Biochemist: The target is a PTS EIIB type-3 domain-containing protein from Eubacteriales.

Target sequence: MKKFLVICKNTGQATAFKRVVLEHSEDNNLPIKWFFADDKNYLNTISEEGVDLVLISPEVILIEKQIKEALDKKGIEYFSMKPIDFGLRRMEKLMPMLEPYINKQD

Starting nanobody, numbered sequentially along the chain: QVQLVETGGGLVQPGGSLKLSCAASGSIDDIFRMGWYRQAPGKQRELVATMRDDKSSISEDSVKGRFTISRDNAKNTVYLQMNSLKPEDTAVYYCNALGLDGQGEEYWGQGTQVTVSS

Computed backbone of the complex, before any changes:
Amino acid sequence: MKKFLVICKNTGQATAFKRVVLEHSEDNNLPIKWFFADDKNYLNTISEEGVDLVLISPEVILIEKQIKEALDKKGIEYFSMKPIDFGLRRMEKLMPMLEPYINKQD
Amino acid sequence: QVQLVETGGGLVQPGGSLKLSCAASGSIDDIFRMGWYRQAPGKQRELVATMRDDKSSISEDSVKGRFTISRDNAKNTVYLQMNSLKPEDTAVYYCNALGLDGQGEEYWGQGTQVTVSS
């Protein structure tokens, strides 16, 4: 079971994204436990749960550099989602980005 | 905050039936998934059944055909109809809910005891 964290806010776009990733993961029986946190809480989520991958949403673009620096210091892998993939919830575009981390051996 | 309250547990003979109910109360906007887990003495907690707000459901193989999950989205309530109960169904049954609000919080009830015994 891999643990993926999405850094996002409490917008309607973020709620729609949360629903689609949960539905997609369950419908395809993917070995992923999803976590969601905003820019104020993501470090607490990482500390409490431990994560294998962080997806940085465009919603936190203004502090993205600070987020990347913090993740680099913790040795946590991440990528920034393209705005179109987040906004249109394009799972077919996100899955190739996720697959290496799903299959990664511990 | 959100609270999950289970009802409907109890003592029943083998072959009997029980219906569990779990209502979510508090500040709840969107509950993506509700369901039931169980834990027998000396065992790990295991999935029994879950249902998403779109009514798609998953059940463990050992309960398929005997247990039916249903959900009333307007009441934020999930039900588990348990038929043809067996001694191996004896466990504490926990309600679980996954919300879409905020950080996608997972909630657990306190549990209700189901005992299947002659």

All the structures and binding effects we discuss are computed predictions, with none measured at the bench.

The first design is R52D/D53N/L100A. Binder Arg52 lies against target Glu23 and forms salt bridges with Glu26 and Asp27, while binder Asp53 pairs with target Arg19. Binder Leu100 rests on target Thr15, Lys18 and Arg19, with a backbone hydrogen bond to Lys18. How is predicted binding affected?

Structural biologist: Very negatively, with no reliable binding pose, so the starting design remains the incumbent. Charge reversal beside acidic residues, a lost ion pair and a shorter hydrophobic side chain could all contribute.

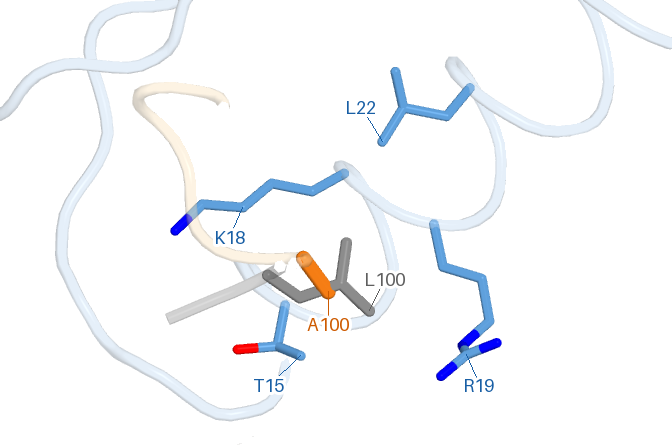
L100A, overlaid on the earlier pose, with the old side chain gray, the new one orange, and target Thr15, Lys18, Arg19 and Leu22 blue. Throughout, dashed lines are the polar contacts of just the one model drawn; a bond that most other predictions lack is treated as absent in the text.

Biochemist: Binder Phe32, in CDR1, sits against the target helix at Leu22, Glu23 and Glu26. Does F32W undermine what the incumbent does well?

Structural biologist: No, it is predicted to keep pace, though it isn't adopted. Tryptophan contacts target Arg19, Leu22 and Glu23, hydrogen bonding to the last, and binder Asp30 gains a salt bridge to Arg19. The larger ring seems only to exchange comparable contacts.

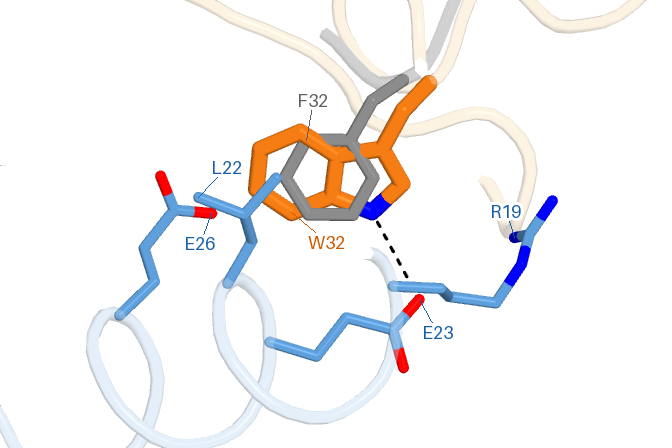
F32W with target Arg19, Leu22, Glu23 and Glu26.

Biochemist: Assume I31F/D54S/G104L is introduced. Binder Ile31 and Gly104 have no lasting target contacts, and Asp54 sits near the target's similarly charged Glu23. Is binding predicted to drop?

Structural biologist: No, it's predicted to rise, making this the incumbent. Binder Phe31 makes a backbone hydrogen bond to target Arg19, Ser54 only grazes target Glu23, and Leu104 in CDR3 settles against target Leu22 and Phe36. Reduced repulsion and added hydrophobic packing are both plausible causes.

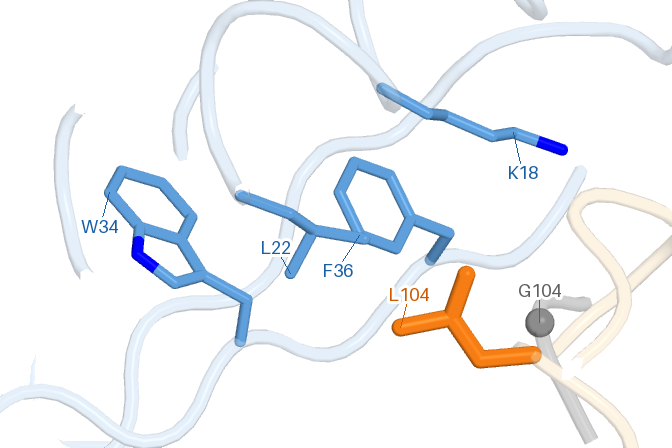
G104L with target Lys18, Leu22, Trp34 and Phe36.

Biochemist: Next is F32Y/D53G/S56T. Binder Phe32 now touches target Arg19, Leu22, Glu23 and Glu26, Asp53 pairs with that arginine, and binder Ser56 has no stable contact. True or false: predicted binding falls behind the incumbent's.

Structural biologist: False; it is modelled to bind about as well, and the incumbent stays. The tyrosine adds hydrogen bonds to target Glu26 and the backbone of Leu22 and Glu23, while neither glycine nor threonine engages steadily. The Asp53 salt bridge appears dispensable here.

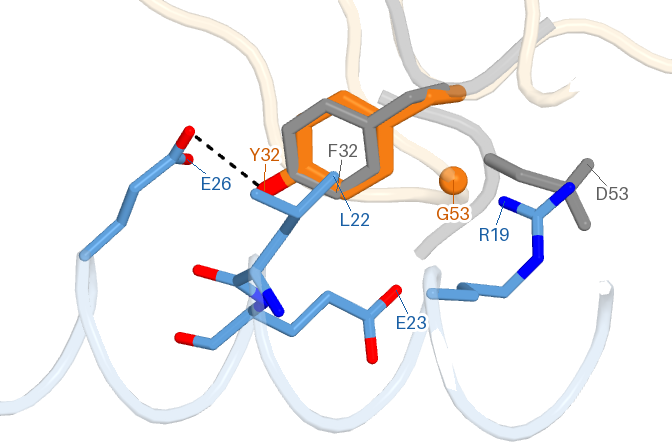
F32Y and D53G with target Arg19, Leu22, Glu23 and Glu26.

Biochemist: Take F32Y alone, changing that same ring against the helix. Claim: this design and the incumbent bind about equally. True or false?

Structural biologist: True, as predicted, so it isn't kept. Tyrosine hydrogen bonds to target Glu26 and the Leu22 backbone but loses the packing against Arg19. The new bonds may only repay the cost of removing water from the hydroxyl.

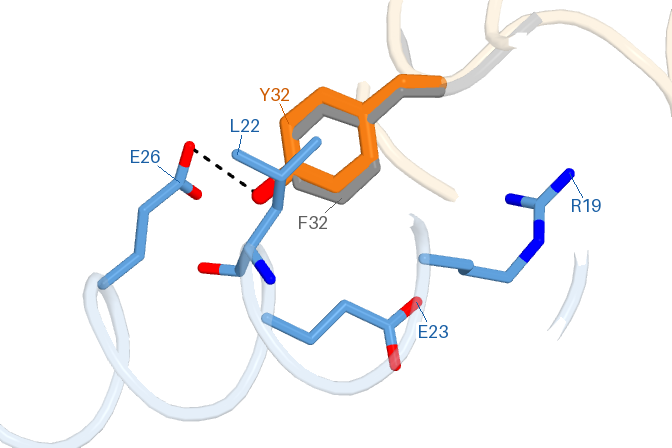
F32Y beside target Arg19, Leu22, Glu23 and Glu26.

Biochemist: Binder Phe31 has its backbone bond to target Arg19, Ser54 brushes target Glu23, and Leu104 covers target Leu22 and Phe36. How is binding affected by F31L/S54D/L104G?

Structural biologist: Negatively, in the prediction, and the incumbent holds. Binder Leu31 finds no steady partner, Asp54 again puts negative charge near target Glu23, and Gly104 merely skims target Lys18. Renewed repulsion and lost packing probably share the blame.

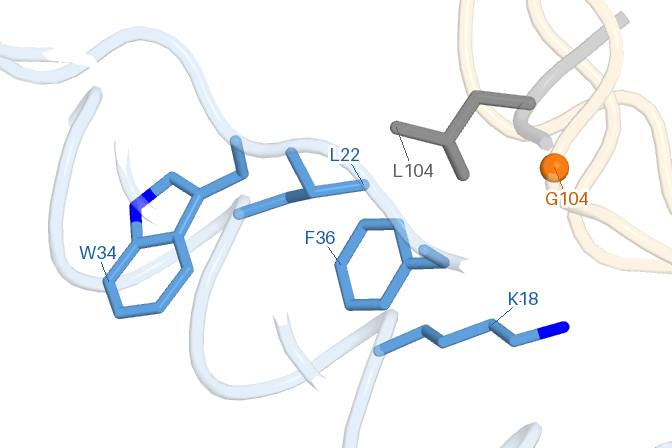
L104G with target Lys18, Leu22, Trp34 and Phe36.

Biochemist: Binder Arg52 pairs with target Glu26 and Asp27, Gly102 has a backbone bond to target Lys18, and Gln103 lightly touches target Phe36, Ala37, Asn41 and Thr45. Does R52I/G102Y/Q103P undermine the incumbent's binding?

Structural biologist: Yes, severely, by prediction, so it is discarded. No dependable pose emerges. Isoleucine cannot form salt bridges, and replacing a flexible glycine while adding proline may distort CDR3, but these effects can't be separated here.

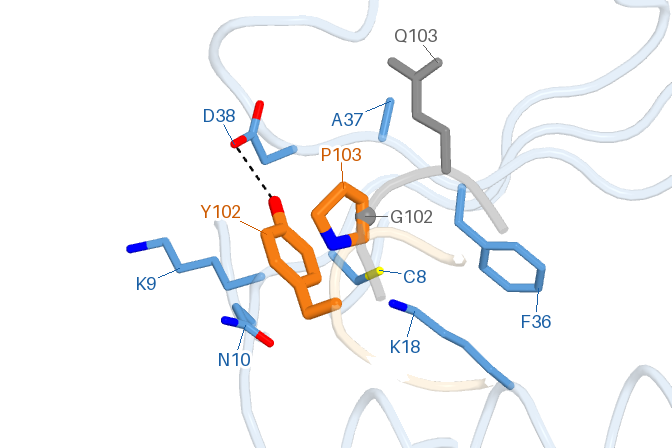
G102Y and Q103P with nearby target residues, including Asn10, Lys18, Phe36 and Ala37.

Biochemist: Binder Arg33, in CDR1, forms a salt bridge with target Glu26. Assume R33L is introduced. Is binding predicted to drop?

Structural biologist: Yes, it's predicted to drop sharply, and the binder can't be placed with confidence. Arg33 stays. Leucine offers the carboxylate neither charge nor hydrogen bonds, so this single mutation suggests the ion pair is an anchor.

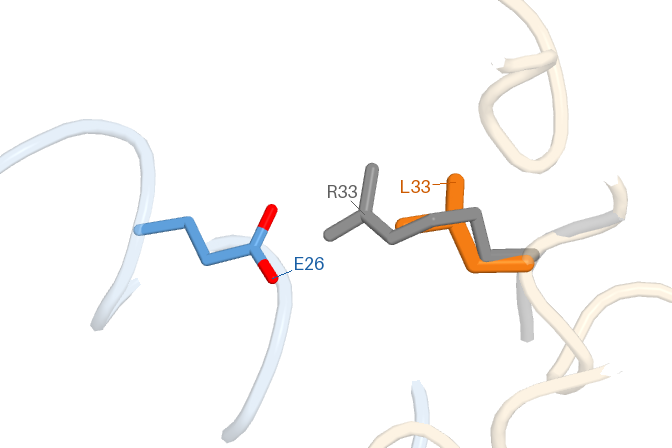
R33L, overlaid on the earlier pose, with target Glu26.

Biochemist: Consider F32Y/S57I/D101R. Binder Phe32 lies along the target helix, Ser57 has no persistent contact, and Asp101 grazes target Asn10 and Lys18. True or false: this no longer binds as well as the incumbent.

Structural biologist: False; it is predicted to bind better and becomes the incumbent. Binder Tyr32 hydrogen bonds to target Glu26 and the backbone of Leu22 and Glu23. The isoleucine has no steady contact, and the arginine only brushes target Asn10, Thr15 and Lys18. Since F32Y alone is neutral, the gain probably needs at least one other mutation, though the contacts don't show how.

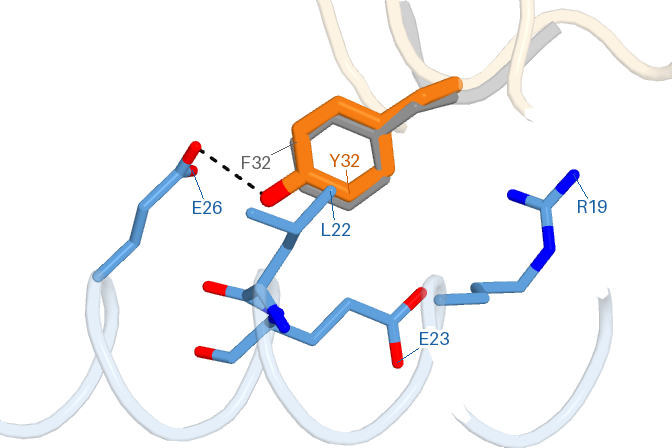
F32Y against target Arg19, Leu22, Glu23 and Glu26.

Biochemist: Now F31L/Y32F/R101D. Binder Phe31 just reaches target Arg19, Tyr32 has those hydrogen bonds, and Arg101 has its glancing contacts. Claim: this design and the incumbent bind about equally. True or false?

Structural biologist: False; its predicted binding is worse, so it is set aside. Binder Leu31 makes a backbone bond to target Arg19, Phe32 packs without hydrogen bonding, and Asp101 skims target Asn10 and Lys18. Binder Ile57 is still present, so it apparently can't sustain the gain in this setting.

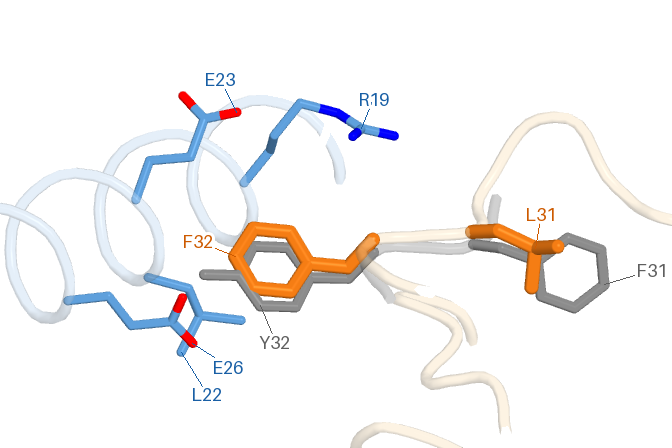
Y32F and F31L with target Arg19, Leu22, Glu23 and Glu26.

Biochemist: Binder Lys55, in CDR2, makes no consistent target contact. How is binding affected by K55G?

Structural biologist: Positively, in the prediction, giving a new incumbent. Glycine has no steady contact either, but other residues adjust. Binder Asp53 pairs with target Arg19 and leaves the like-charged Glu23, and binder Ile58 meets target Glu26. Binder Tyr32 gains packing with Arg19 while losing its bond to the target Leu22 backbone. Glycine's backbone freedom may let the loop seat better.

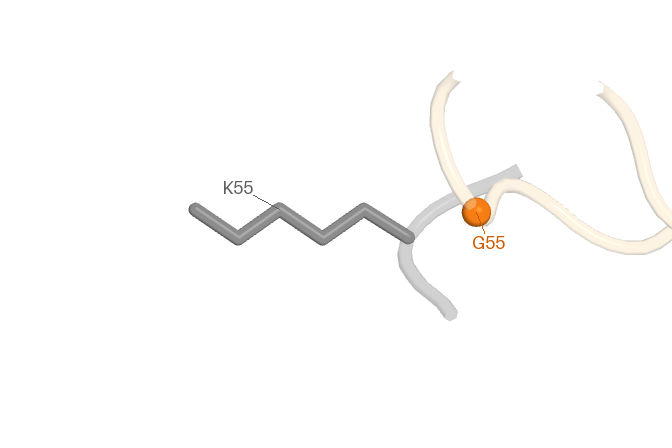
K55G, with the old binder overlaid on the new pose and no target residue close enough to draw.

Biochemist: Binder Tyr32 hydrogen bonds to target Glu26 and the Glu23 backbone, Arg101 grazes target Asn10 and Lys18, and Leu104 rests on target Leu22 and Phe36. Does Y32F/R101D/L104G undermine that arrangement?

Structural biologist: Yes, predicted binding is far worse, without a trustworthy pose, and the incumbent stands. Losing the hydroxyl and the leucine together may loosen both CDR1 and CDR3. The charge reversal's share is unclear.

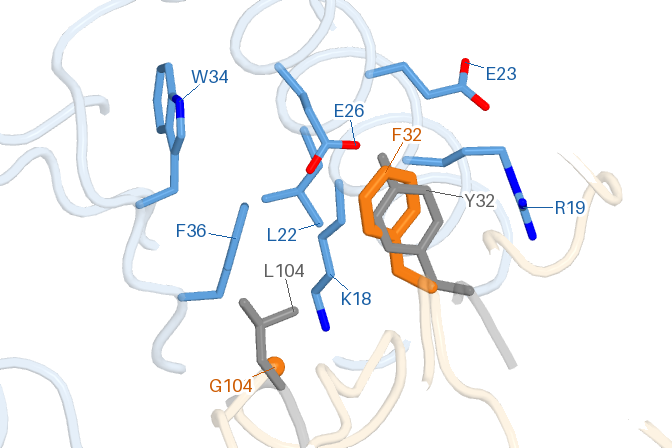
Y32F and L104G with target residues including Leu22, Glu23, Glu26 and Phe36.

Biochemist: Assume Y32L replaces the binder ring that spans target Arg19, Leu22, Glu23 and Glu26. Is binding predicted to drop?

Structural biologist: Yes, it's predicted to drop steeply, with the pose unresolved, so tyrosine stays. Phenylalanine, tryptophan and tyrosine perform similarly in earlier designs, which suggests that leucine chiefly lacks a broad aromatic face to lay against the helix.

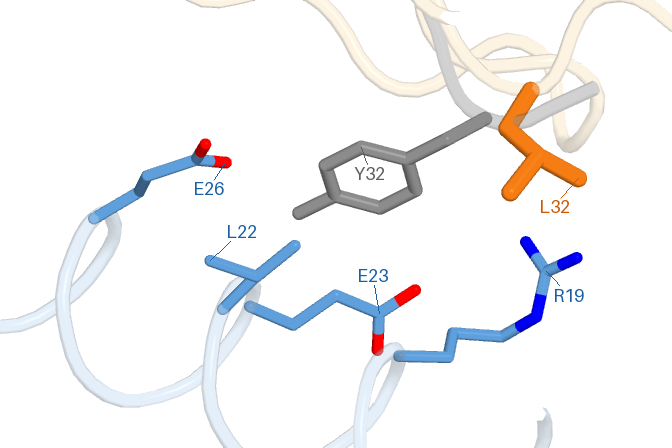
Y32L, overlaid on the earlier pose, with target Arg19, Leu22, Glu23 and Glu26.

Biochemist: In Y32R/R33T/R101S, the binder changes Tyr32 and Arg33, both partners of target Glu26, and the lightly engaged Arg101. True or false: it no longer binds as well as the incumbent.

Structural biologist: True, it is expected to bind far less well and is dropped. No convincing pose appears. Arginine at position 32 apparently can't make up for the missing ring and neighboring salt bridge, despite the acidic surface nearby.

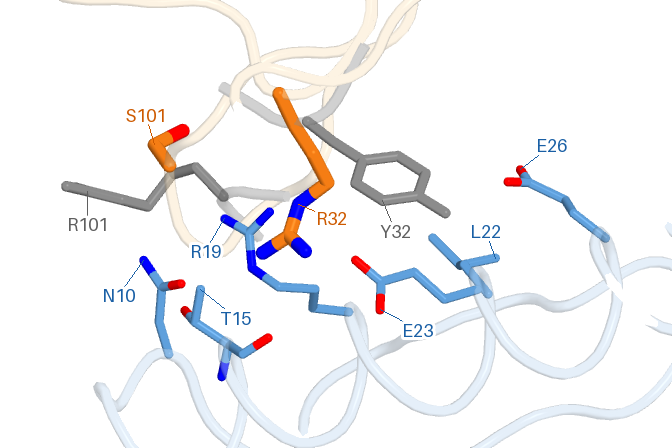
Y32R and R101S, overlaid on the earlier pose, with target residues including Asn10, Thr15, Glu23 and Glu26.

Biochemist: Binder Arg52 still lies against target Glu23 and bridges to Glu26 and Asp27. Claim: the R52I design and the incumbent bind about equally. True or false?

Structural biologist: False; computed binding is far worse and the placement uncertain, so arginine is retained. This acidic patch seems to need a long, positive side chain, and isoleucine supplies neither reach nor charge.

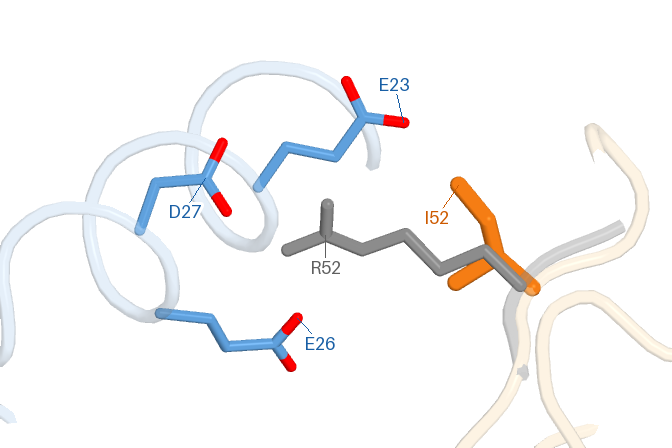
R52I, overlaid on the earlier pose, with target Glu23, Glu26 and Asp27.

Biochemist: Binder Phe31 brushes target Arg19, Tyr32 spans the helix, and Leu98 in CDR3 just reaches target Leu22. How is binding affected by F31A/Y32I/L98P?

Structural biologist: Very negatively, by prediction, leaving the incumbent in place. There is no reliable pose to inspect. Losing the ring at position 32 could suffice, as Y32L suggests, but the alanine or a proline constraining the base of CDR3 may add to the damage.

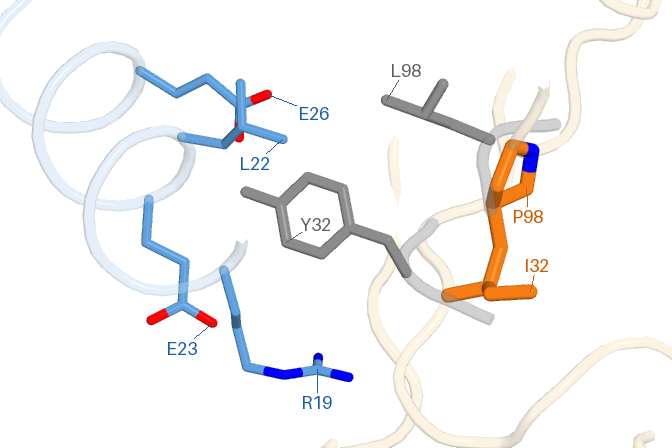
Y32I and L98P, overlaid on the earlier pose, with target Arg19, Leu22, Glu23 and Glu26.

Biochemist: Binder Leu104 sits against Leu22 on the target helix and Phe36 on a target strand. Does L104G alone undermine the incumbent's binding?

Structural biologist: Yes, the predicted loss is large, so leucine stays. Glycine holds no steady contact. Binder Asp30 also leaves target Thr15, and binder Gln103 loses a hydrogen bond to target Thr45. The leucine probably both covers a hydrophobic patch and steadies the wider interface.

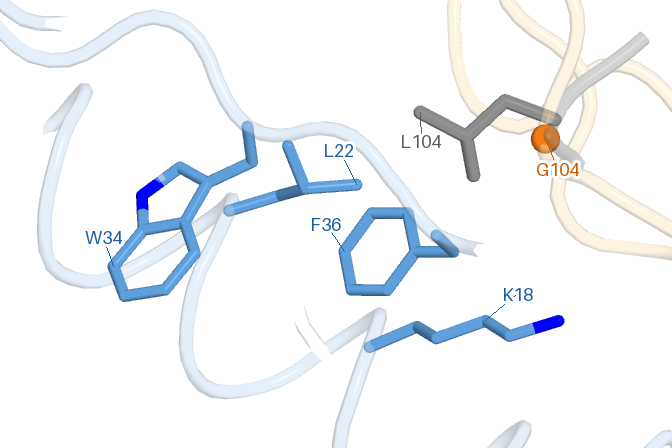
L104G beside target Lys18, Leu22, Trp34 and Phe36.

Biochemist: Binder Asp30, in CDR1, rests against target Thr15. Assume D30Y is introduced. Is binding predicted to drop?

Structural biologist: Yes, it's predicted to fall a long way, and aspartate is kept. Tyrosine gives up that contact and scarcely touches target Arg19. A small acidic residue may better suit this basic stretch of helix, although the contacts alone don't explain so large a loss.

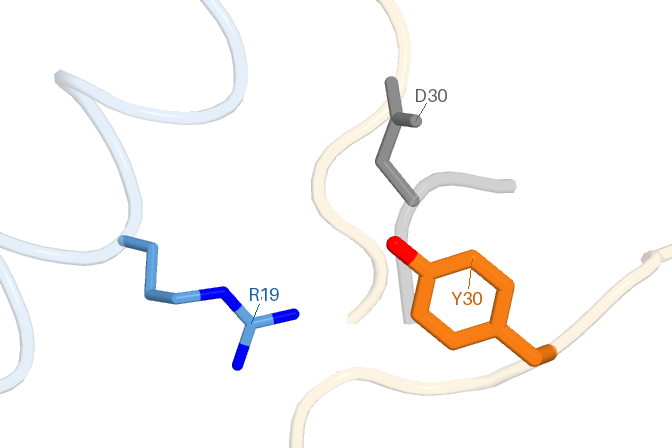
D30Y with target Arg19, the old binder overlaid on the new pose.

Biochemist: Take D30K/D53E/L104K. Binder Asp30 touches target Thr15, Asp53 pairs with target Arg19, and Leu104 covers target Leu22 and Phe36. True or false: binding falls short of the incumbent's.

Structural biologist: True, far short in the prediction, with no settled pose, so the incumbent remains. One lysine would put charge on a hydrophobic patch, and the other might repel target Arg19. Glutamate keeps its predecessor's charge, but its individual effect is unknown.

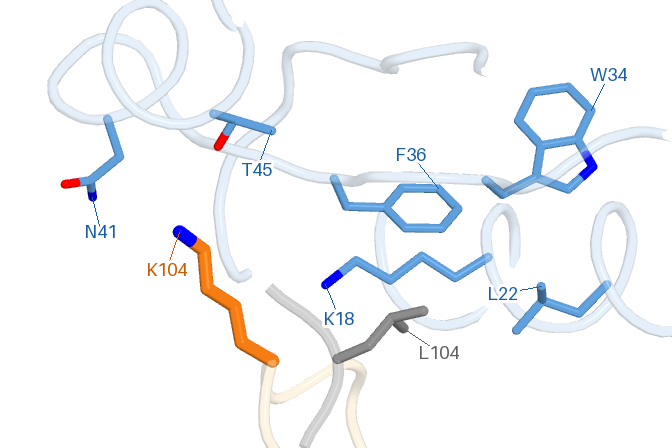
L104K, overlaid on the earlier pose, with target residues including Lys18, Leu22, Trp34 and Phe36.

Biochemist: Which design is best overall?

Structural biologist: The one carrying I31F/F32Y/D54S/K55G/S57I/D101R/G104L. It is predicted to bind far better than the start, with a confidently modelled interface.

Its sequence is: QVQLVETGGGLVQPGGSLKLSCAASGSIDDFYRMGWYRQAPGKQRELVATMRDSGSIISEDSVKGRFTISRDNAKNTVYLQMNSLKPEDTAVYYCNALGLRGQLEEYWGQGTQVTVSS

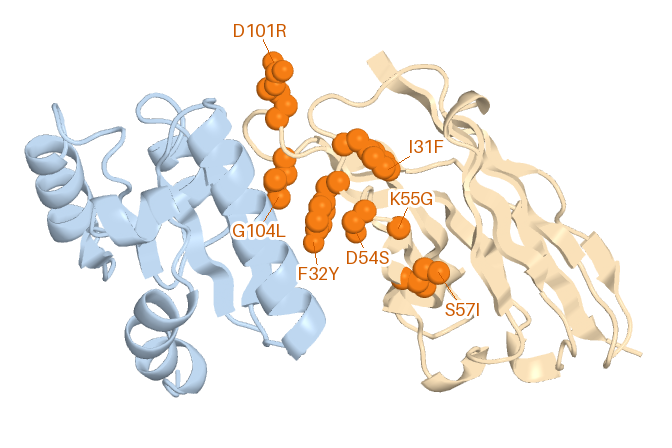
The final complex, with the target pale blue, the binder pale orange and side chains that differ from the start as orange spheres.

Biochemist: What does this target want from a binder?

Structural biologist: The predictions favor arginines at binder positions 33 and 52, both facing target Glu26, with Arg52 also reaching Asp27. They favor an aromatic ring at binder position 32 along the helix, leucine at 104 over target Leu22 and Phe36, and aspartate at 30 beside target Thr15. Glycine at binder position 55 helps, probably indirectly. Binder Leu100 and Gly102 engage target Lys18, and neutral Ser54 avoids a like charge near target Glu23, but those positions change only in combinations, so their value is less certain.

The predictions argue against replacing either arginine with a hydrophobic residue, swapping the ring at 32 for an aliphatic side chain, adding a bulky ring at 30, or stripping the side chain from 104. Putting a charge at 104 is probably best avoided too.